# A nanobody against a Pseudomonas LysR-type helix-turn-helix protein

A proline, sitting just after a pair of aspartates in a loop, marked the middle of the site, with an arginine-bearing helix on one side and short strands on the other. The target was an HTH lysR-type domain-containing protein from an unclassified Pseudomonas, possibly just one domain of it, and the binder was a 113-residue nanobody.

Target sequence: MLDDLHSTDLNLMVVFATLMHERSVTLCAARLAVRQSTISGSLARLRTLFDDPLFIRAGRGVRPTQKALELARSIGPALELLHAALTHDCSSLSTESPTESPTQAIPNP

Starting nanobody: DVQLVESGGGLVQPGGSLRLSCAASESILSKGSMAWYRQGPGEQRELVAVINSSGSTDYADSVKGRFTISRDNAKNMVYLLMSNLRPEDTAVYYCNRISRDPWGQGTQVTVSS

The two are predicted to dock like this:
Amino acid sequence: MLDDLHSTDLNLMVVFATLMHERSVTLCAARLAVRQSTISGSLARLRTLFDDPLFIRAGRGVRPTQKALELARSIGPALELLHAALTHDCSSLSTESPTESPTQAIPNP
Amino acid sequence: DVQLVESGGGLVQPGGSLRLSCAASESILSKGSMAWYRQGPGEQRELVAVINSSGSTDYADSVKGRFTISRDNAKNMVYLLMSNLRPEDTAVYYCNRISRDPWGQGTQVTVSS
Repeated sequence: MLDDLHSTDLNLMVVFATLMHERSVTLCAARLAVRQSTISGSLARLRTLFDDPLFIRAGRGVRPTQKALELARSIGPALELLHAALTHDCSSLSTESPTESPTQAIPNP
Repeated sequence: DVQLVESGGGLVQPGGSLRLSCAASESILSKGSMAWYRQGPGEQRELVAVINSSGSTDYADSVKGRFTISRDNAKNMVYLLMSNLRPEDTAVYYCNRISRDPWGQGTQVTVSS
């Protein structure tokens, strides 16, 4: 079940989702704070992984292929769930402190 | 060792037509999608057309409606029919699988008045 995930660089999914949102290699590189050559390399690996161009030149940016649109329907929500788990777990541990009343923080001088 | 051989390039006037051919080994052609790429002077290689194993195609906006990719698996060939050619189509054209080494030598297309 997880063997396929183990053999895959899951950071490629983050690049994929960012390109879906930005529709621009340049903006994707800027958002992820990497060089454009890094995004181009990741896109080449994604294309091999899915045997599809995923994004094709359209005007000054790119547009997703049919395959990319289909993949985004599952990859996007999966990344959102992972993000929520990472952020929520950290936030849940932090929120125990804020649920305590700040009654001692209201002194009247 | 040559697995991809592009041919059919040449000098053509604006508005003209040209048909590129790609001889590909059976192991490359039968495994999936094939594409045509082009590289202009000082530019990076870019994909212009793709055809998957079921025959579905897609194109870069700059060539959509003017270029047609096709494949003939029985002859181990991929083609690019280029119509209404423009000076900006001037480039070396390559065929390949999706984003994989090795590459062929390419075939030069020059569109000039």

All structures and outcomes here were computed, not measured. Residues are numbered sequentially along each chain, not by an antibody convention. Each design was made from the best one so far, called the reference, and compared with it.

## 1. V50A and D58G

Placed in the starting nanobody, V50A and D58G seemed unfavorable to predicted binding. In the binder's CDR2, Val50 had packed on target Pro53, while Asp58 lay against target Ile56 and formed a salt bridge with target Arg63. With both side chains cut back, no reliable pose emerged, and the two losses could not be separated.

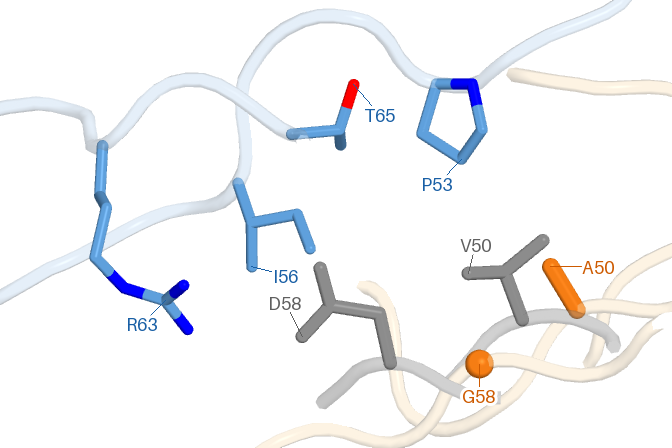
V50A and D58G near target Pro53, Ile56, Arg63 and Thr65, with old side chains gray, new ones orange and target residues blue. Throughout, dashed lines are the polar contacts of just the one model drawn; only those that persist from model to model count as bonds in the text.

## 2. S33A and R100Q

Together, S33A and R100Q were a predicted setback. The binder's Ser33, in CDR1, had hydrogen-bonded to both the side chain and backbone of target Asp51, whereas its Arg100, in CDR3, only grazed target Thr48. The variant could not be placed with confidence. Losing the serine hydroxyl was a plausible cause, although the edits were not tested apart.

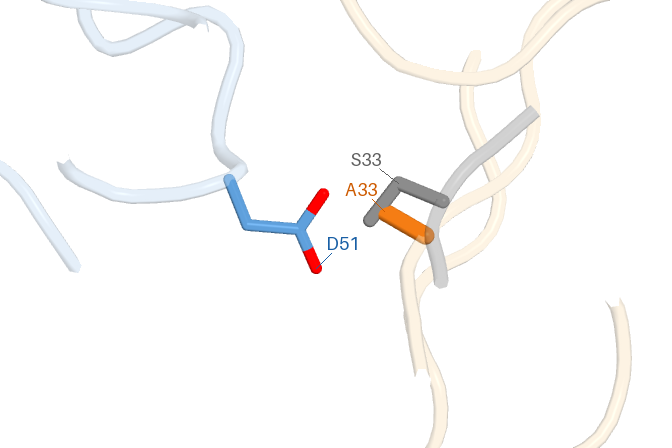
S33A beside target Asp51.

## 3. I98L

I98L came out as affinity-enhancing in the prediction and became the reference. In CDR3, Ile98 had packed on target Arg47 and Pro53; leucine lay against target Asp51 and Asp52 instead. Moving the branch one carbon outward may have suited the shape of this loop. The gain came even though the binder's Ser33 lost its bond to the Asp51 backbone and its Ser99 slipped off Arg47.

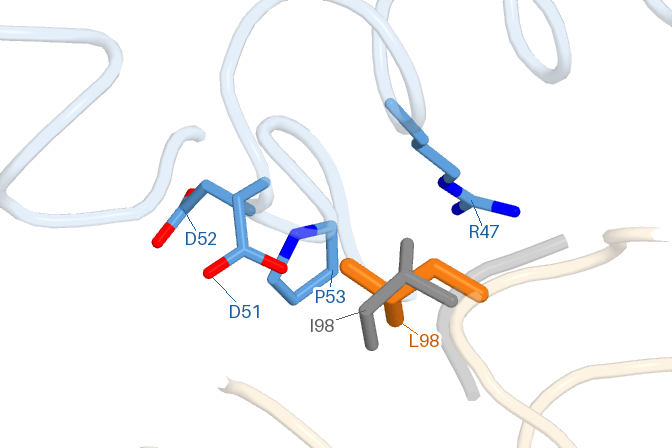
I98L with target Arg47, Asp51, Asp52 and Pro53.

## 4. V50I and D58R

The modeled complex suggested that V50I with D58R greatly loosened binding, and no dependable pose remained. Isoleucine added bulk where valine had met target Pro53. Arginine put a positive charge where aspartate had paired with target Arg63, so repulsion was a reasonable suspicion, though either edit could have done the damage.

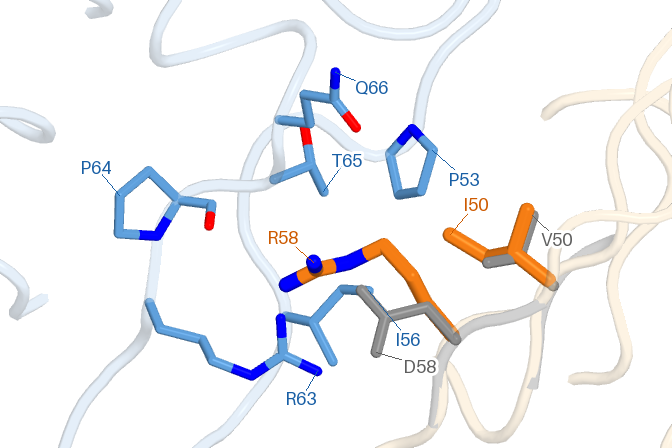
D58R and V50I, laid onto the earlier design's pose, near target Pro53, Ile56, Arg63 and Thr65.

## 5. S33D and V50F

S33D and V50F appeared strongly unfavorable to computed binding, leaving the nanobody without a settled position. The reference had a backbone hydrogen bond from Ser33 to target Asp51, and Val50 on target Pro53. An acid facing an acidic loop and a large ring replacing a compact valine were both possible liabilities.

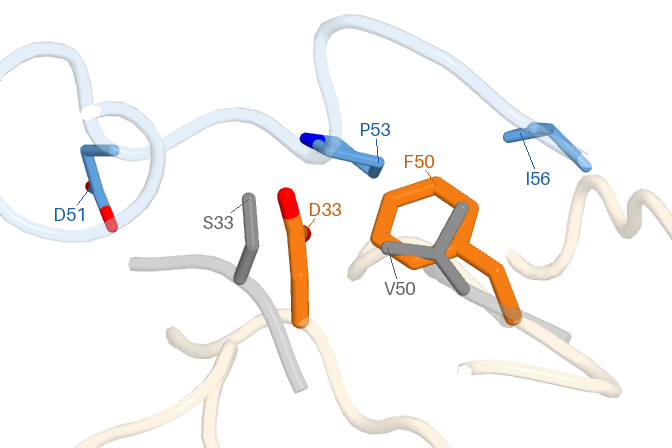
V50F and S33D with target Asp51, Pro53 and Ile56.

## 6. V50L

V50L alone was a large predicted setback. Leucine kept the hydrophobic character of the valine that had packed on target Pro53, yet no trustworthy complex was found. Since alanine, isoleucine and phenylalanine had also appeared only in losing designs, I inferred that this position needed valine's particular size and shape.

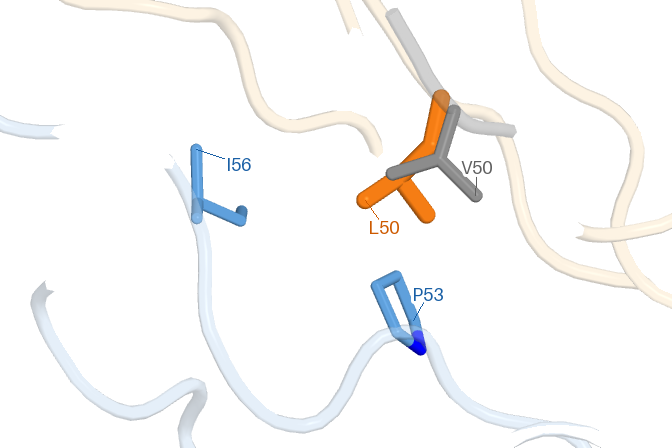
V50L near target Pro53 and Ile56.

## 7. D58W

The prediction classed D58W as sharply affinity-lowering. Aspartate had both packed on target Ile56 and paired with target Arg63. Tryptophan can stack against arginine in principle, but here the pose became uncertain, perhaps because the charge was gone and the indole was too large for the space.

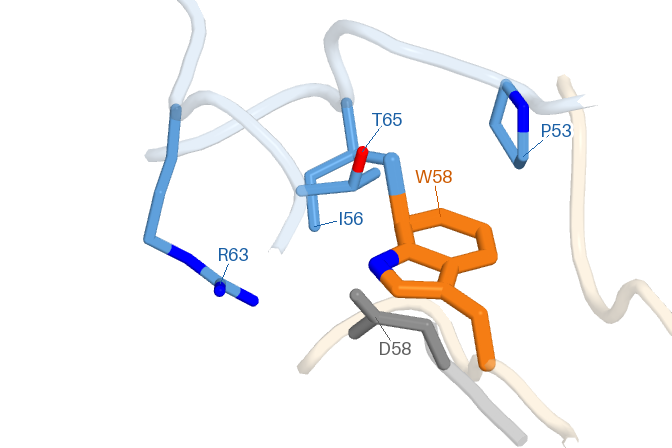
D58W among target Pro53, Ile56, Arg63 and Thr65.

## 8. N52R

In the model, N52R tightened binding, and it joined I98L in the reference. The binder's Asn52, in CDR2, had made no lasting contact with the target. Arginine formed a salt bridge with the target's Asp52, apparently supplying both the reach and the positive charge to engage the acidic loop.

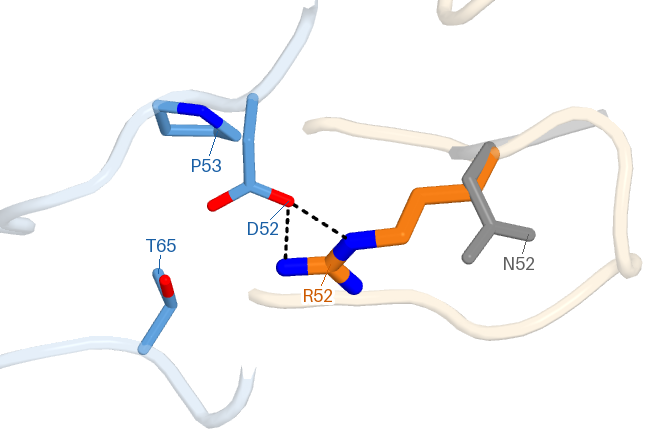
N52R with target Asp52, Pro53 and Thr65.

## 9. D58Y and Y59V

D58Y with Y59V looked highly unfavorable to predicted binding and gave no credible pose. In the reference, Asp58 had contacted target Ile56 and Arg63, and the backbone of Tyr59 had hydrogen-bonded to Arg63. Valine could in principle keep a backbone bond, so my suspicion fell on another aromatic replacing the acid, although this pair could not settle it.

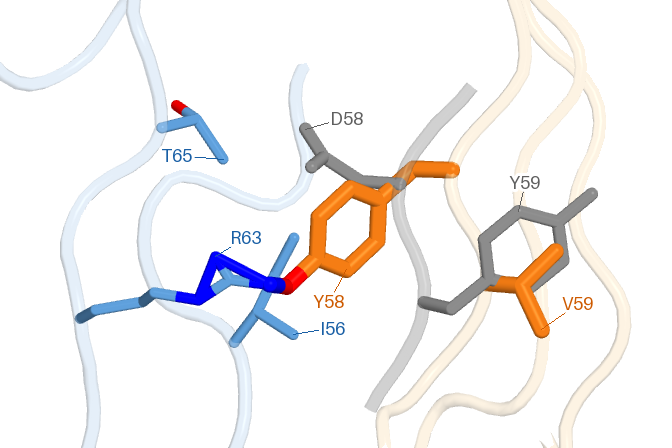
D58Y and Y59V near target Ile56, Arg63 and Thr65.

## 10. S33Y and S99E

The computed verdict on S33Y with S99E was a setback. Tyr33 kept the backbone hydrogen bond to target Asp51, lost the bond to that residue's backbone, and packed across target Asp51, Asp52 and Pro53. In CDR3, Glu99 traded serine's packing on target Ala44 for a salt bridge with target Arg47.

Meanwhile the binder's Leu98 came off both aspartates, and its Arg100 off target Thr48. The tyrosine may have displaced the leucine, so that the new contacts came at the expense of existing ones.

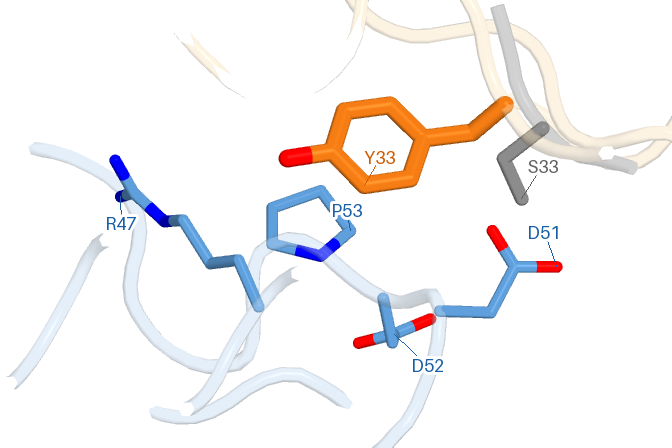
S33Y with target Arg47, Asp51, Asp52 and Pro53.

## 11. S33R

S33R was predicted to lower affinity severely. A positive charge near target Asp51 might seem attractive, but serine's hydrogen bonds to that residue gave way to a complex that could not be modeled reliably. The position probably sat too close to the loop to make use of so long a side chain.

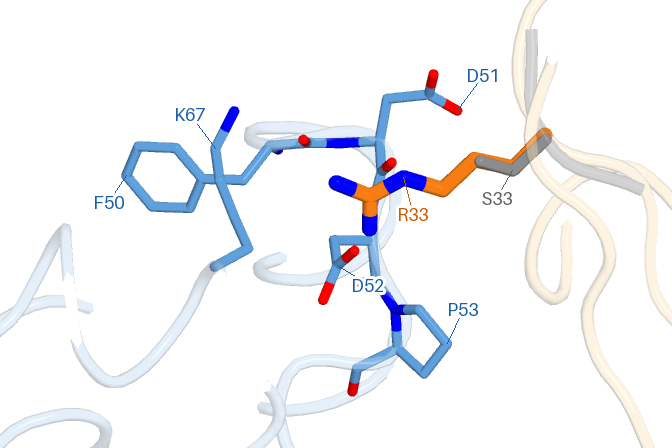
S33R, laid onto the earlier design's pose, near target Phe50, Asp51, Asp52, Pro53 and Lys67.

## 12. D58N

The modeled complex indicated that D58N loosened binding. Asparagine, nearly the same shape as aspartate, still packed on target Ile56 but lost the salt bridge with target Arg63. The binder's framework Leu47 also came off target Pro53. This was the cleanest evidence that the charge at position 58 mattered, while the heavier losses with larger replacements suggested that size did too.

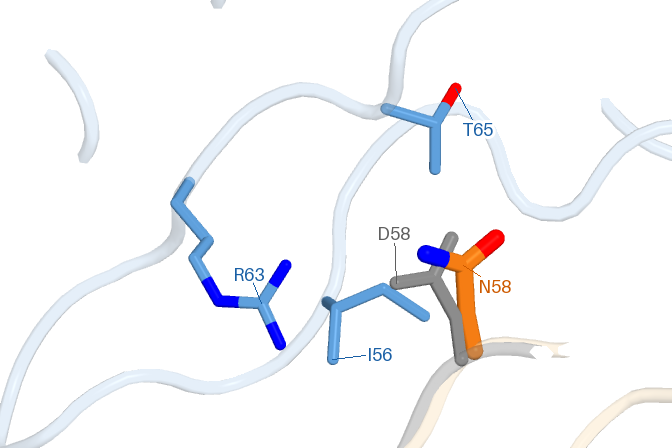
D58N with target Ile56, Arg63 and Thr65.

## 13. G32S and S99E

G32S and S99E together seemed favorable to predicted binding, and both were carried into the reference. In CDR1, Gly32 had only brushed target Asp51, and Ser32 made no persistent contact. Glu99 kept the packing on target Ala44 and added both packing and a salt bridge with target Arg47, while the binder's Leu98 gained target Pro53.

The glutamate was the more visible contributor, but an indirect effect of Ser32 on its loop could not be excluded. The result also pointed toward tyrosine as the trouble in design 10.

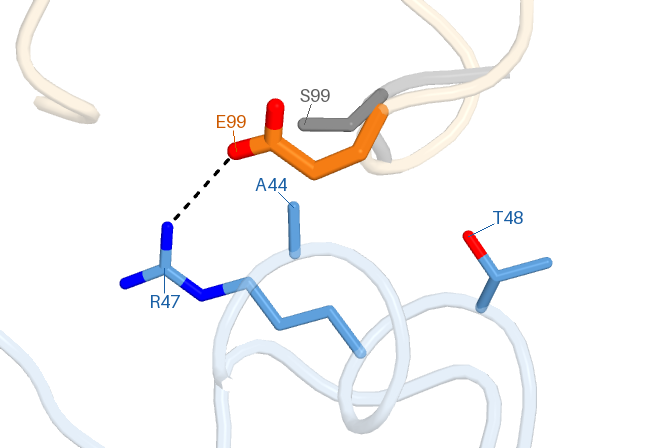
S99E with target Ala44, Arg47 and Thr48.

## 14. R52S

R52S amounted to a major predicted setback. Serine made no stable contact where arginine had bridged to target Asp52, and the binder's Leu47 lost its packing on target Arg47. A short, neutral side chain presumably could not span the gap to the aspartate.

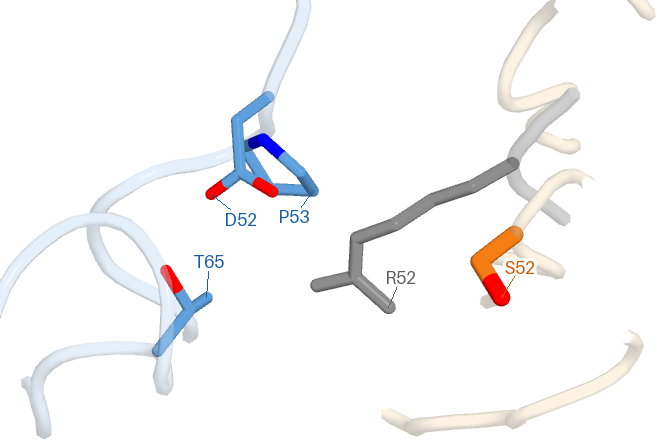
R52S near target Asp52, Pro53 and Thr65.

## 15. E99Q

The calculation marked E99Q as strongly affinity-lowering. Glutamate had packed on target Ala44 and Arg47 and paired with the arginine; glutamine merely skimmed target Thr48. Because the two side chains are almost the same size, the charge seemed to be what held this residue against the helix.

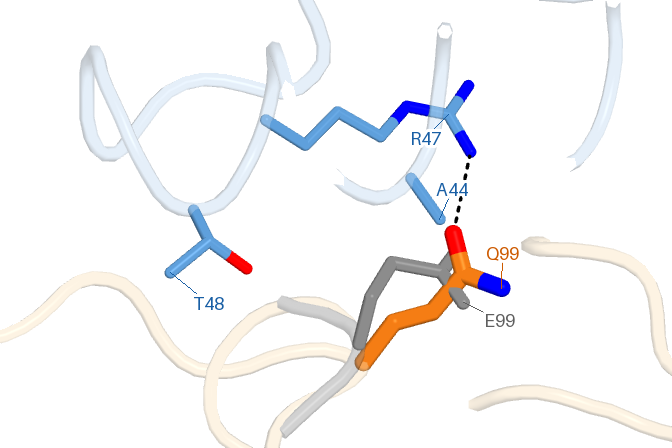
E99Q with target Ala44, Arg47 and Thr48.

## 16. S33R and L98N

According to the model, S33R with L98N loosened binding substantially, and no convincing pose was found. Ser33 had hydrogen-bonded to target Asp51. Leu98 had covered target Asp51, Asp52 and Pro53, with its backbone bonded to target Thr48. S33R had already been very costly alone, so little could be learned about the asparagine.

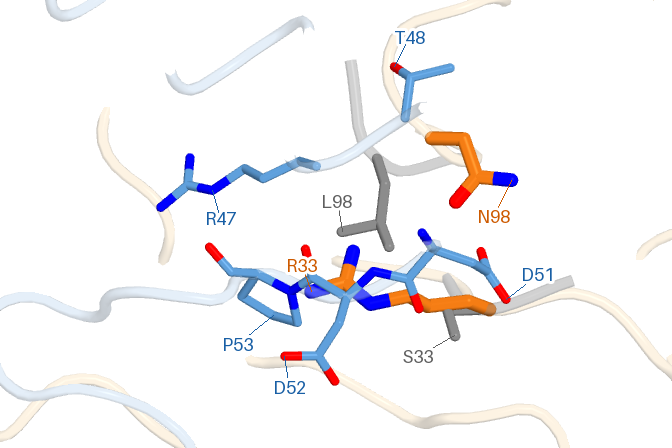
L98N and S33R, laid onto the earlier design's pose, with target Arg47, Thr48, Asp51, Asp52 and Pro53.

## 17. R52N

R52N, which restored the starting residue, appeared unfavorable to computed binding. The salt bridge to target Asp52 disappeared and asparagine found no steady partner, mirroring design 8. The penalty was smaller than with serine, a difference that the contacts at this position did not explain.

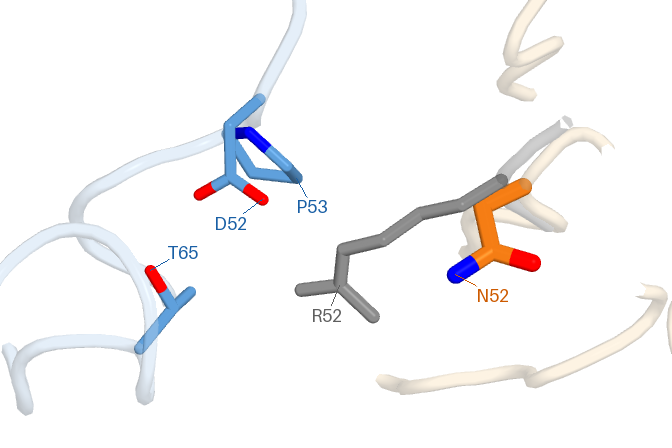
R52N near target Asp52, Pro53 and Thr65.

## 18. S33K

For S33K, the predicted result was a severe setback. Serine's hydrogen bonds to the side chain and backbone of target Asp51 were replaced by no well-defined binding mode. As with arginine, a complementary charge apparently could not substitute for a small hydroxyl held close to the loop.

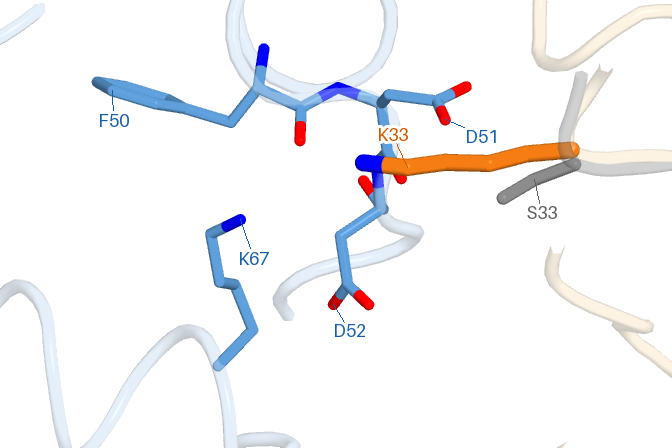
S33K, laid onto the earlier design's pose, near target Phe50, Asp51, Asp52 and Lys67.

## 19. R52W and L98N

R52W with L98N was computed to be markedly affinity-lowering, with the nanobody's placement left unresolved. Tryptophan removed the charge that had paired with target Asp52, and asparagine put a polar amide where leucine had packed on target Asp51, Asp52 and Pro53. Both edits altered the grip on the same loop, and their shares of the loss remained unknown.

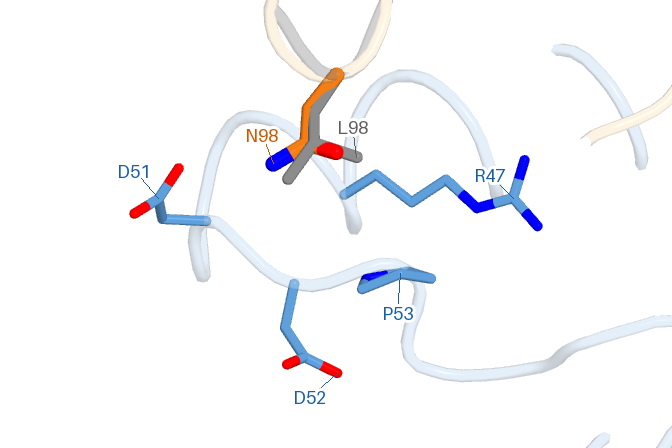
L98N, laid onto the earlier design's pose, with target Arg47, Asp51, Asp52 and Pro53.

## The best design and what this target wants

Design 13 was the best overall, carrying G32S, N52R, I98L and S99E. It was predicted to bind far better than the starting nanobody, although its modeled interface was only moderately confident.

Final nanobody: DVQLVESGGGLVQPGGSLRLSCAASESILSKSSMAWYRQGPGEQRELVAVIRSSGSTDYADSVKGRFTISRDNAKNMVYLLMSNLRPEDTAVYYCNRLERDPWGQGTQVTVSS

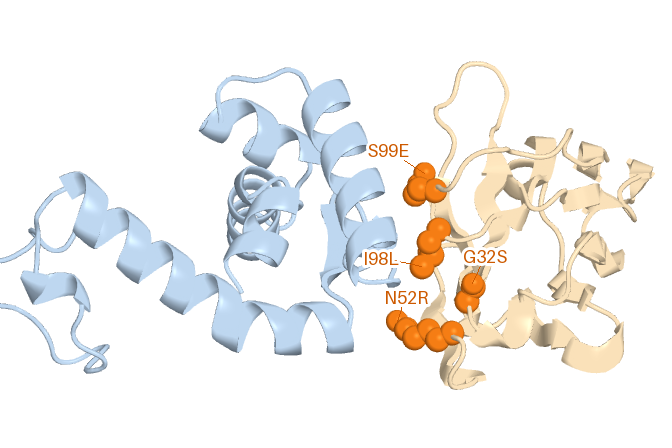
The whole final complex, with the target pale blue, the binder pale orange and side chains that differ from the start as orange spheres.

The predictions favored matched charges across the site: binder Arg52 for target Asp52, binder Asp58 for target Arg63, and binder Glu99 for target Arg47. Neutral replacements were costly at each position, even the similarly shaped amides at 58 and 99.

Around the target's loop from Asp51 to Pro53, they favored close fit. That meant a small hydrogen-bonding serine at binder position 33, valine at 50, and leucine over isoleucine at 98. The value of Ser32 was never isolated.

The binder's framework also contributed, though it was never edited. Glu46 paired with target Arg57, and Leu47 packed on target Arg47 and Pro53. Asp61 bonded backbone to backbone with target Arg57, packed on Ala58 and paired with Arg63, an arginine that also lay close to the like charge of binder Lys64.

The predictions argued against long basic side chains at binder position 33, against resizing Val50, and against bulk or loss of charge at 58. They favored charges that could reach an opposite partner while leaving the snug packing around the target's proline intact.